Antibody variants against a Klebsiella glycosyltransferase family 2 protein

Target sequence: MCKVSVIVPVYNVEKYLPECIDSLLKQTFEDVEFIFVNDGSTDLSSNILEKYKELDQRIIIINKTNGGVVTTRPIGLKSATGQYIMFLDSDDTLPPNAIETMYSLANSNNCERLC

Starting antibody Fv, with VH and VL each numbered sequentially: VH: QVQLQQSGAELVKPGASVKLSCKASGYTDDYSIDYWVKQRPGQGLEWIGEIFAGIDRINFNEKFKSKATLTVDKSSSTAYMQLSSLTSEDSAVYYCTRRQYVDYWGQGTLVTVSA VL: DIQMTQSPASLSVSVGETVTITCRASENIHNNLAWYQQKQGKSPQLLVYAANKLEDGVPSRFSGSGSGTQYSLKINSLQSEDFGSYYCQHGSRLRRTFGGGTKLEIK

The predicted pose of the binder on its target:
Amino acid sequence: MCKVSVIVPVYNVEKYLPECIDSLLKQTFEDVEFIFVNDGSTDLSSNILEKYKELDQRIIIINKTNGGVVTTRPIGLKSATGQYIMFLDSDDTLPPNAIETMYSLANSNNCERLC
Amino acid sequence: QVQLQQSGAELVKPGASVKLSCKASGYTDDYSIDYWVKQRPGQGLEWIGEIFAGIDRINFNEKFKSKATLTVDKSSSTAYMQLSSLTSEDSAVYYCTRRQYVDYWGQGTLVTVSA
Amino acid sequence: DIQMTQSPASLSVSVGETVTITCRASENIHNNLAWYQQKQGKSPQLLVYAANKLEDGVPSRFSGSGSGTQYSLKINSLQSEDFGSYYCQHGSRLRRTFGGGTKLEIK
């Protein structure tokens, strides 16, 4: 059981996905799982996810048939084991201390969700 | 293909330090993990720690955190491990590895610590 | 930290037999498990990665299986060159752990 689960929906984002993943792997907060829900991508997104999983085992890949973001987030939530949940779009990045800062704030204020 | 060439055997005195090298030849990039493994005679494999040069991340087995220092010289494609304050418990074969899609192993470096 | 339990610690078997070696993790490792073979005096060599994917050049008599917390390496119809030590390895929480190893000896 980890402290934070980061859920990242993935659909045809091969151009942006490497930067997103790099920013997550650079986080100062270590007790985290990264759940990538691949919504039936047809580009190189799946291959990129598999490459990074071999480099960092905190990455969890869930493959599903295409159904849009509405079907994707519940699947990520069902898989999550973290005390707190965070969502990140696959075309966004986080500063290196983002998860650590958000965890400290949430834990001090007894929040259940990070944004 | 990548080949890893490790430095030669070391005979050292207790309390000294030693710096082991692991030079990669062939195609390499910094989106790989260089890690080190200890094996005492007749014993199993112990992971010491790793460096992910592409994102400047270093992680250690807690047992080795104060014993080992890991660096990479990207220009020469050479990974280094320095072992400090050597004792007889540090006498072992030390392997370097590089992990990408597959992993590559060096031939091992024997370190013998004797008075 | 994730605990790894590899069993058995040793086996004495004959050529032609089928062997199964197991690794159990204290928590789900999501198929992040590799199997290595180490022949005496040699570096370890990767046999299986991602729990069930065979490394190029590895004979098809080797296979990996499992999911979640339970993983196995199977060697069908053991050959004389298969004797040696076998290790599972996984990473979790930015740490990697080898199993304790299995020494496969000629009976």

All structures and binding outcomes here are computed predictions, not measurements.

Does glutamine in place of VH Ile55, in CDR-H2, reduce predicted binding?

Result: Yes, sharply, and the starting design remains the incumbent. Isoleucine packs against target Leu25 and Lys26, whereas the variant has no reliable pose. A polar amide probably suits the leucine and the lysine's hydrocarbon stem poorly.

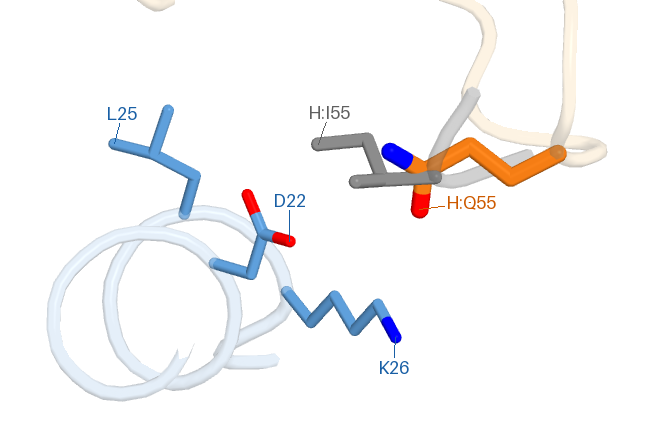
Glutamine in place of VH Ile55, overlaid on the earlier pose near target Asp22, Leu25 and Lys26, with the old side chain gray, the new orange and the target blue. Each close-up shows one of several predicted models, with close polar atoms joined by dashes; the text follows the consensus of the predictions, so the two can differ.

Does tyrosine in place of VH Ser32, in CDR-H1, improve predicted binding?

Result: Yes, and this variant becomes the incumbent. Both side chains only graze target Leu55, so direct contact does not explain the gain. Elsewhere, VH Phe52 gains packing on target Leu25 while VH Tyr101 loses it on target Lys51.

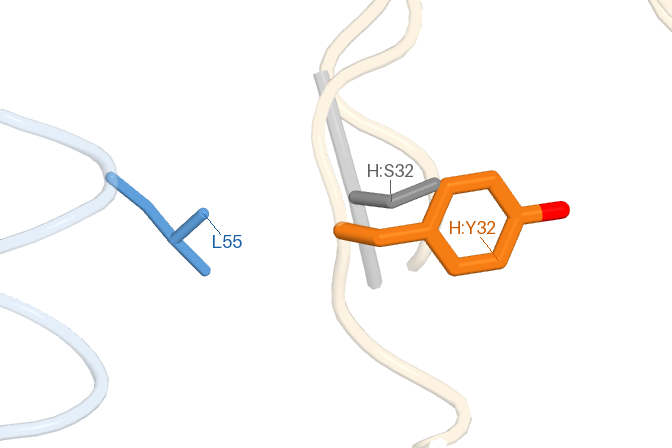
Tyrosine in place of VH Ser32, with target Leu55.

How do phenylalanine in place of VH Tyr31, asparagine in place of VH Asp34 and aspartate in place of VL Gly91 rate together?

Result: Very harmful to predicted binding. The pose shifts, and VH position 31 trades a hydrogen bond to target Asp22 and packing on target Asp22 and Tyr52 for packing on target Leu55. VL position 91 loses its backbone hydrogen bond to target Gln57, and VH Asp29 its salt bridge to target Lys51. VH position 34 makes no steady contact either way.

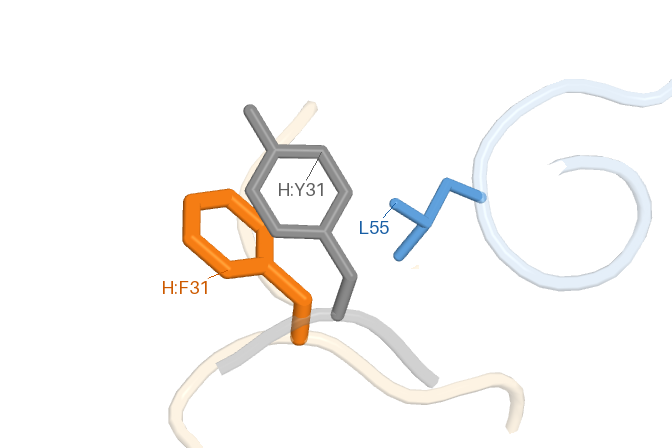
Phenylalanine in place of VH Tyr31 near target Leu55, with the old binder overlaid on the new pose.

How does binding shift, if at all, with asparagine in place of both VH Asp29 and VL Gly91, and arginine in place of VH Tyr101?

Result: It is predicted to fall steeply, leaving no dependable pose. In the incumbent, Asp29 pairs with target Lys51, Gly91's backbone bonds to target Gln57, and Tyr101 brushes target Glu54. Neutralizing Asp29 and crowding the glycine's position could each contribute.

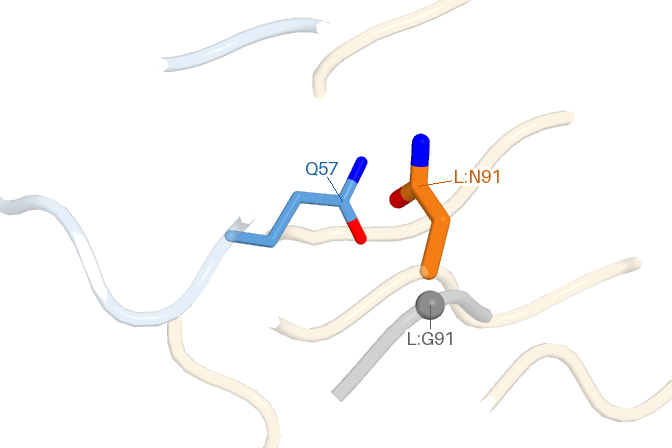
Asparagine in place of VL Gly91, overlaid on the earlier pose near target Gln57.

Would valine in place of both VH Arg57 and VL Leu94, with histidine in place of VL Ser92, bind any differently from the incumbent?

Result: Yes, far more weakly in the prediction, with no settled pose. Arg57 forms a salt bridge with target Asp56 and a hydrogen bond to target Leu25's backbone, which valine's side chain cannot do. Leu94, in CDR-L3, packs on target Glu30 and Arg58, while Ser92 only skims target Gln57.

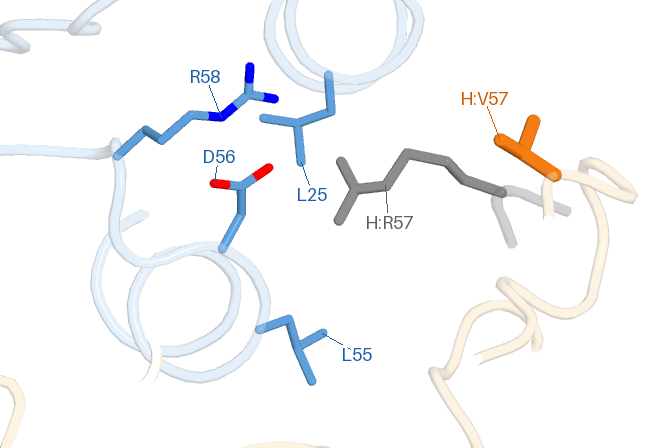
Valine in place of VH Arg57, overlaid on the earlier pose near target Leu25, Leu55, Asp56 and Arg58.

Is it neutral for binding to put valine in place of VH Ile33, leucine in place of VH Phe52 and arginine in place of VH Gly54?

Result: No, it is predicted to be beneficial, and all three enter the incumbent. Where glycine made no steady contact, Arg54 forms a salt bridge with target Asp22 and a hydrogen bond to target Tyr52. Val33 touches target Leu55 more lightly, and Leu52 keeps that contact but loses target Leu25. VH Tyr31 leaves target Asp22 and gains packing on target Lys51 and Leu55. The new charge pair plausibly helps, though it is not tested alone.

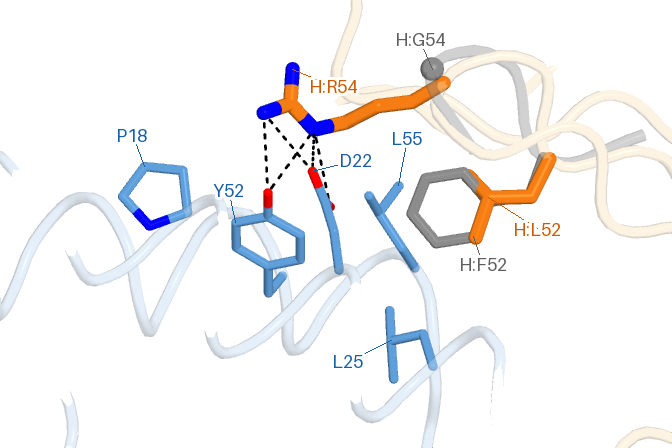
Leucine in place of VH Phe52 and arginine in place of VH Gly54, with target Asp22, Leu25, Tyr52 and Leu55.

Does leucine in place of VH Tyr31, with glycine in place of VH Arg54 and asparagine in place of VH Tyr101, reduce predicted binding?

Result: Yes, greatly. Glycine gives up the bonds to target Asp22 and Tyr52. Leu31 still packs on target Tyr52 and Leu55 but loses Lys51, and Asn101 drops faint contacts with target Lys51 and Glu54. This fits a useful role for Arg54 without isolating it.

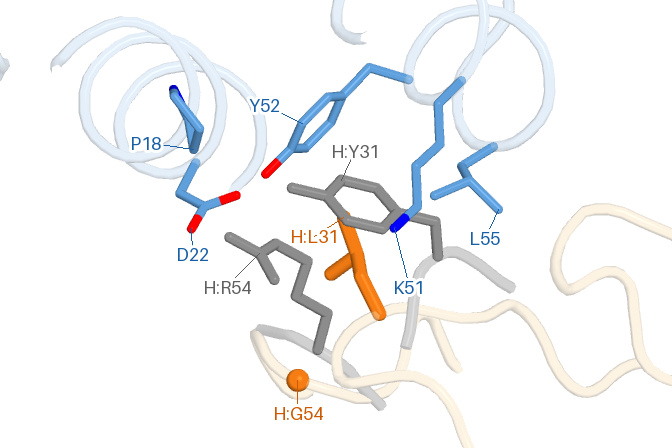
Leucine in place of VH Tyr31 and glycine in place of VH Arg54, with target Asp22, Lys51, Tyr52 and Leu55.

Does histidine in place of VH Tyr31, with phenylalanine in place of VH Leu52 and aspartate in place of VH Ile55, improve predicted binding?

Result: No, it is a large regression, and no pose is trustworthy. Tyr31 and Leu52 both cover target Leu55, while Ile55 packs on target Asp22, Leu25 and Lys26. An aspartate there would plausibly repel target Asp22. Phe52, present in earlier incumbents, is a less likely cause.

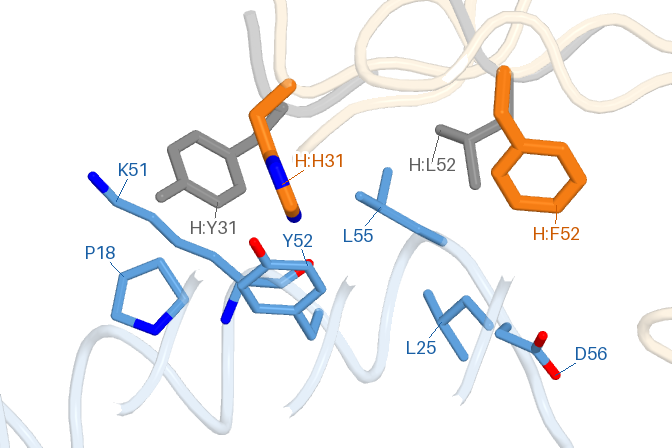
Histidine in place of VH Tyr31 and phenylalanine in place of VH Leu52, overlaid on the earlier pose near target Leu25, Lys51, Tyr52 and Leu55.

How do alanine in place of VH Arg54, serine in place of VL Leu94 and tyrosine in place of VL Arg95 rate together?

Result: Strongly harmful, by prediction. The arginines' salt bridges to target Asp22 and Glu30 disappear. Ser94 gains a hydrogen bond to target Glu30 but loses target Arg58. The pose shifts, and VH Arg99 loses its salt bridge to target Glu54. New hydrogen bonds from VL Asn32 to target Lys53 and Gln57 apparently cannot compensate.

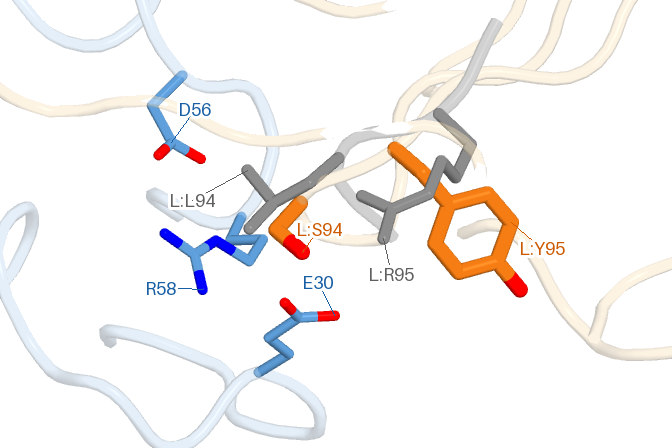
Serine in place of VL Leu94 and tyrosine in place of VL Arg95, with target Glu30, Asp56 and Arg58.

Which way does binding move, if at all, with tyrosine in place of VL Leu94?

Result: Downward, in the prediction. Tyrosine keeps the packing on target Glu30 and Arg58 and adds a hydrogen bond to that glutamate. The contacts do not explain the decline, but they show that an extra bond need not help.

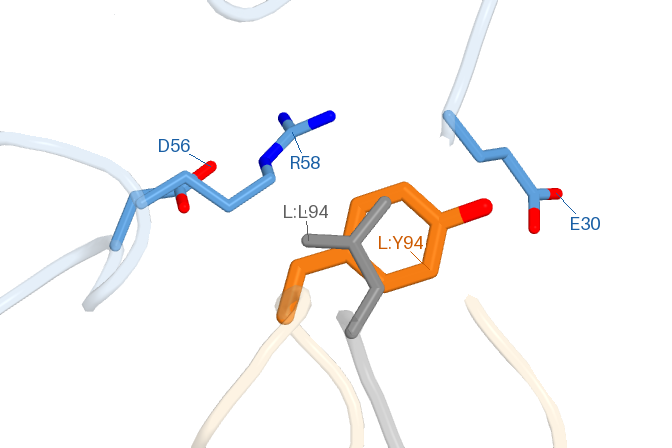
Tyrosine in place of VL Leu94, with target Glu30, Asp56 and Arg58.

Would tyrosine in place of VH Leu52, leucine in place of VH Arg57 and asparagine in place of VL Arg93 bind any differently from the incumbent?

Result: Yes, predicted binding is much weaker, and the pose is uncertain. Leu52 packs on target Leu55, and Arg93 hardly reaches target Met1. Losing Arg57's bonds to target Asp56 and Leu25 is the likeliest problem, since leucine can replace neither.

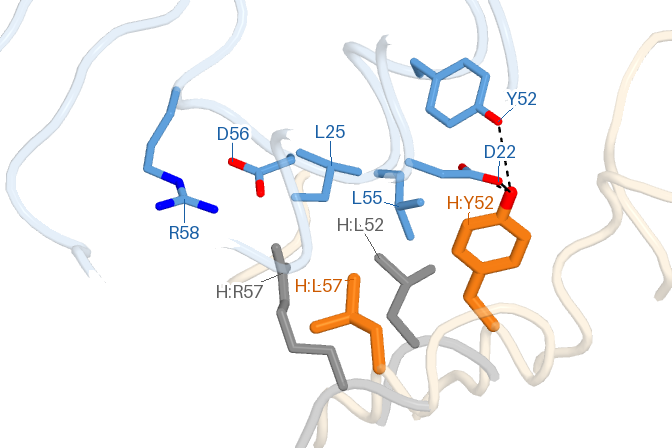
Tyrosine in place of VH Leu52 and leucine in place of VH Arg57, overlaid on the earlier pose near target Leu25, Leu55 and Asp56.

Is it neutral for binding to put valine in place of VH Ile55, tryptophan in place of VH Arg57 and asparagine in place of VH Arg99?

Result: No, it is predicted to be severely detrimental, with no credible pose. The variant removes the charges that pair with target Asp56 and Glu54 and shortens the side chain against target Leu25. Their separate effects are unknown.

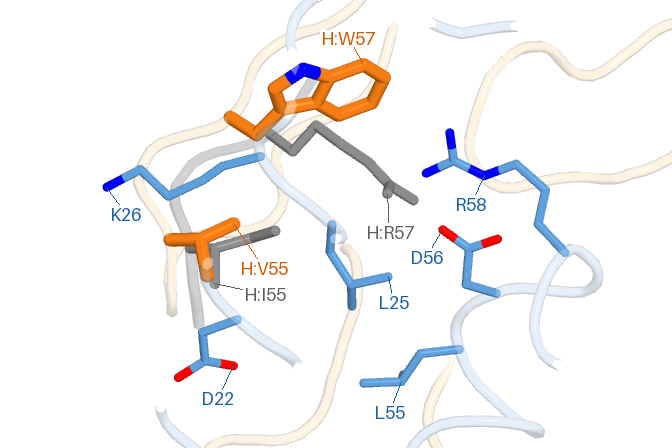
Tryptophan in place of VH Arg57 and valine in place of VH Ile55, overlaid on the earlier pose near target Leu25, Lys26 and Asp56.

Does glutamine in place of VH Arg57 reduce predicted binding?

Result: Yes, by a wide margin. Glutamine just grazes target Leu25, losing both the backbone hydrogen bond and the salt bridge to target Asp56. This lone substitution suggests that arginine's reach and charge outweigh any repulsion from nearby target Arg58.

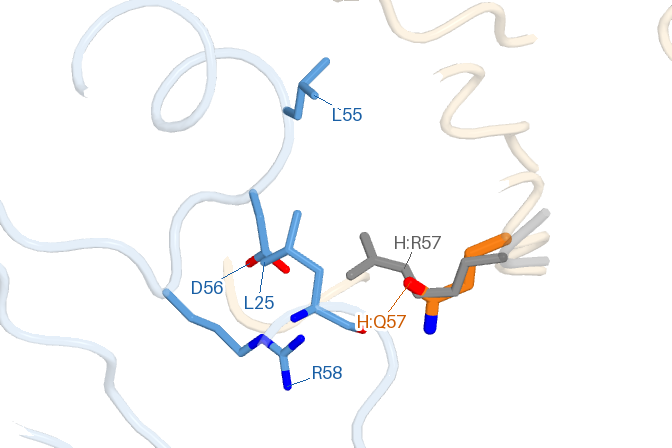
Glutamine in place of VH Arg57, with target Leu25, Leu55, Asp56 and Arg58.

Does glutamate in place of VL Leu94 improve predicted binding?

Result: No, it is a major regression, without a convincing pose. Leucine lies against target Glu30 and Arg58. A carboxylate might pair with that arginine, but repulsion from the target glutamate and lost hydrophobic packing probably dominate.

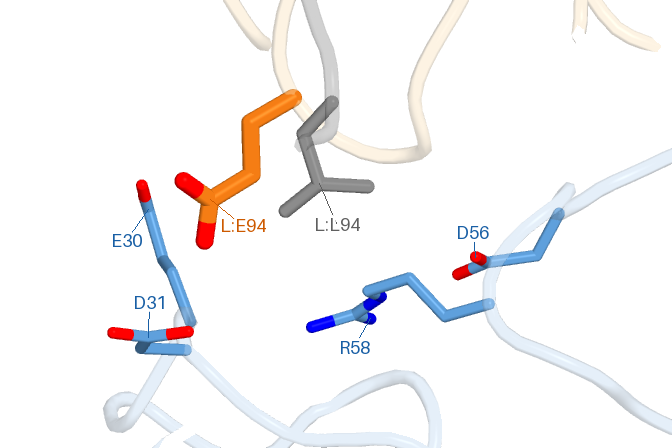
Glutamate in place of VL Leu94, overlaid on the earlier pose near target Glu30, Asp31, Asp56 and Arg58.

How do threonine in place of VH Ile55, lysine in place of VL Asn32 and glutamine in place of VL Leu94 rate together?

Result: Highly harmful in the prediction, which yields no clear pose. The hydrophobic side chains against target Leu25 and Arg58 both turn polar, probably at a cost. Replacing Asn32, which packs on target Gln57 from CDR-L1, may also matter.

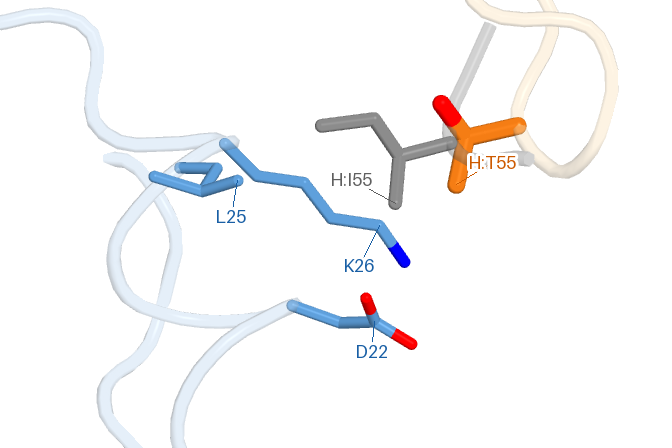
Threonine in place of VH Ile55, overlaid on the earlier pose near target Asp22, Leu25 and Lys26.

How does binding shift, if at all, with lysine in place of VH Arg99, glycine in place of VH Gln100 and serine in place of VH Tyr101?

Result: It is predicted to rise, and this CDR-H3 variant becomes the incumbent. Lys99 preserves the salt bridge to target Glu54, which Gly100 now brushes. Ser101 sheds tyrosine's marginal contacts, and VH Val33 gains packing on target Leu55. Smaller side chains may let the loop settle better, but no single substitution can take the credit.

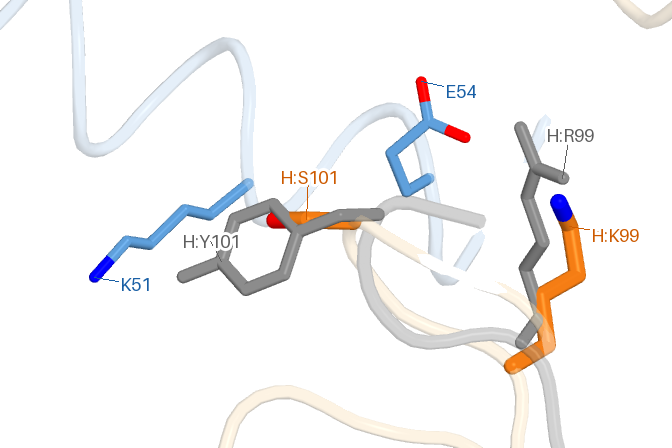
Lysine in place of VH Arg99 and serine in place of VH Tyr101, with target Lys51 and Glu54.

This variant is the best overall, with a confidently modelled interface and far better predicted binding than the start. It carries VH Tyr32, Val33, Leu52, Arg54, Lys99, Gly100 and Ser101, with VL unchanged.

Final sequence: VH: QVQLQQSGAELVKPGASVKLSCKASGYTDDYYVDYWVKQRPGQGLEWIGEILARIDRINFNEKFKSKATLTVDKSSSTAYMQLSSLTSEDSAVYYCTRKGSVDYWGQGTLVTVSA VL: DIQMTQSPASLSVSVGETVTITCRASENIHNNLAWYQQKQGKSPQLLVYAANKLEDGVPSRFSGSGSGTQYSLKINSLQSEDFGSYYCQHGSRLRRTFGGGTKLEIK

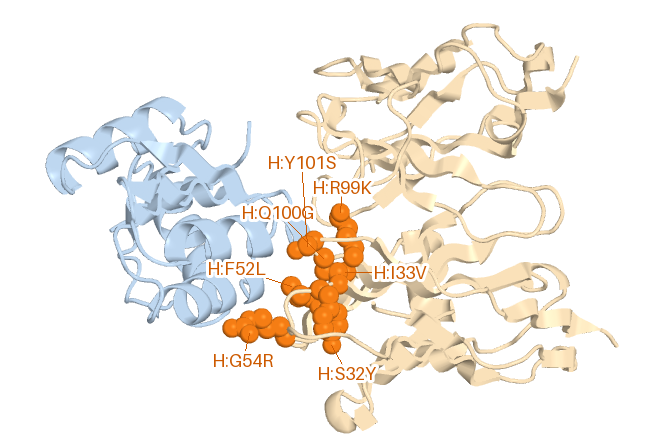
The final complex, with the target pale blue, the binder pale orange and side chains that differ from the start as orange spheres.

The predictions favor hydrophobic packing flanked by complementary charges. VH Tyr31, Val33 and Leu52 cover target Leu55, VH Ile55 lies on target Leu25 and Lys26, and VL Leu94 rests on target Glu30 and Arg58. Positive side chains meet the target's acids: VH Arg54 at Asp22, VH Arg57 at Asp56, VH Lys99 at Glu54 and VL Arg95 at Glu30. VH Asp29 supplies the opposite charge for target Lys51.

Single substitutions give the firmest support to keeping VH Ile55, VH Arg57 and VL Leu94 and to adopting VH Tyr32. The other preferences, including small residues at VH positions 100 and 101, rest on combined changes. The predictions disfavor removing the salt-bridging charges, and placing polar or acidic side chains at VH position 55 or VL position 94.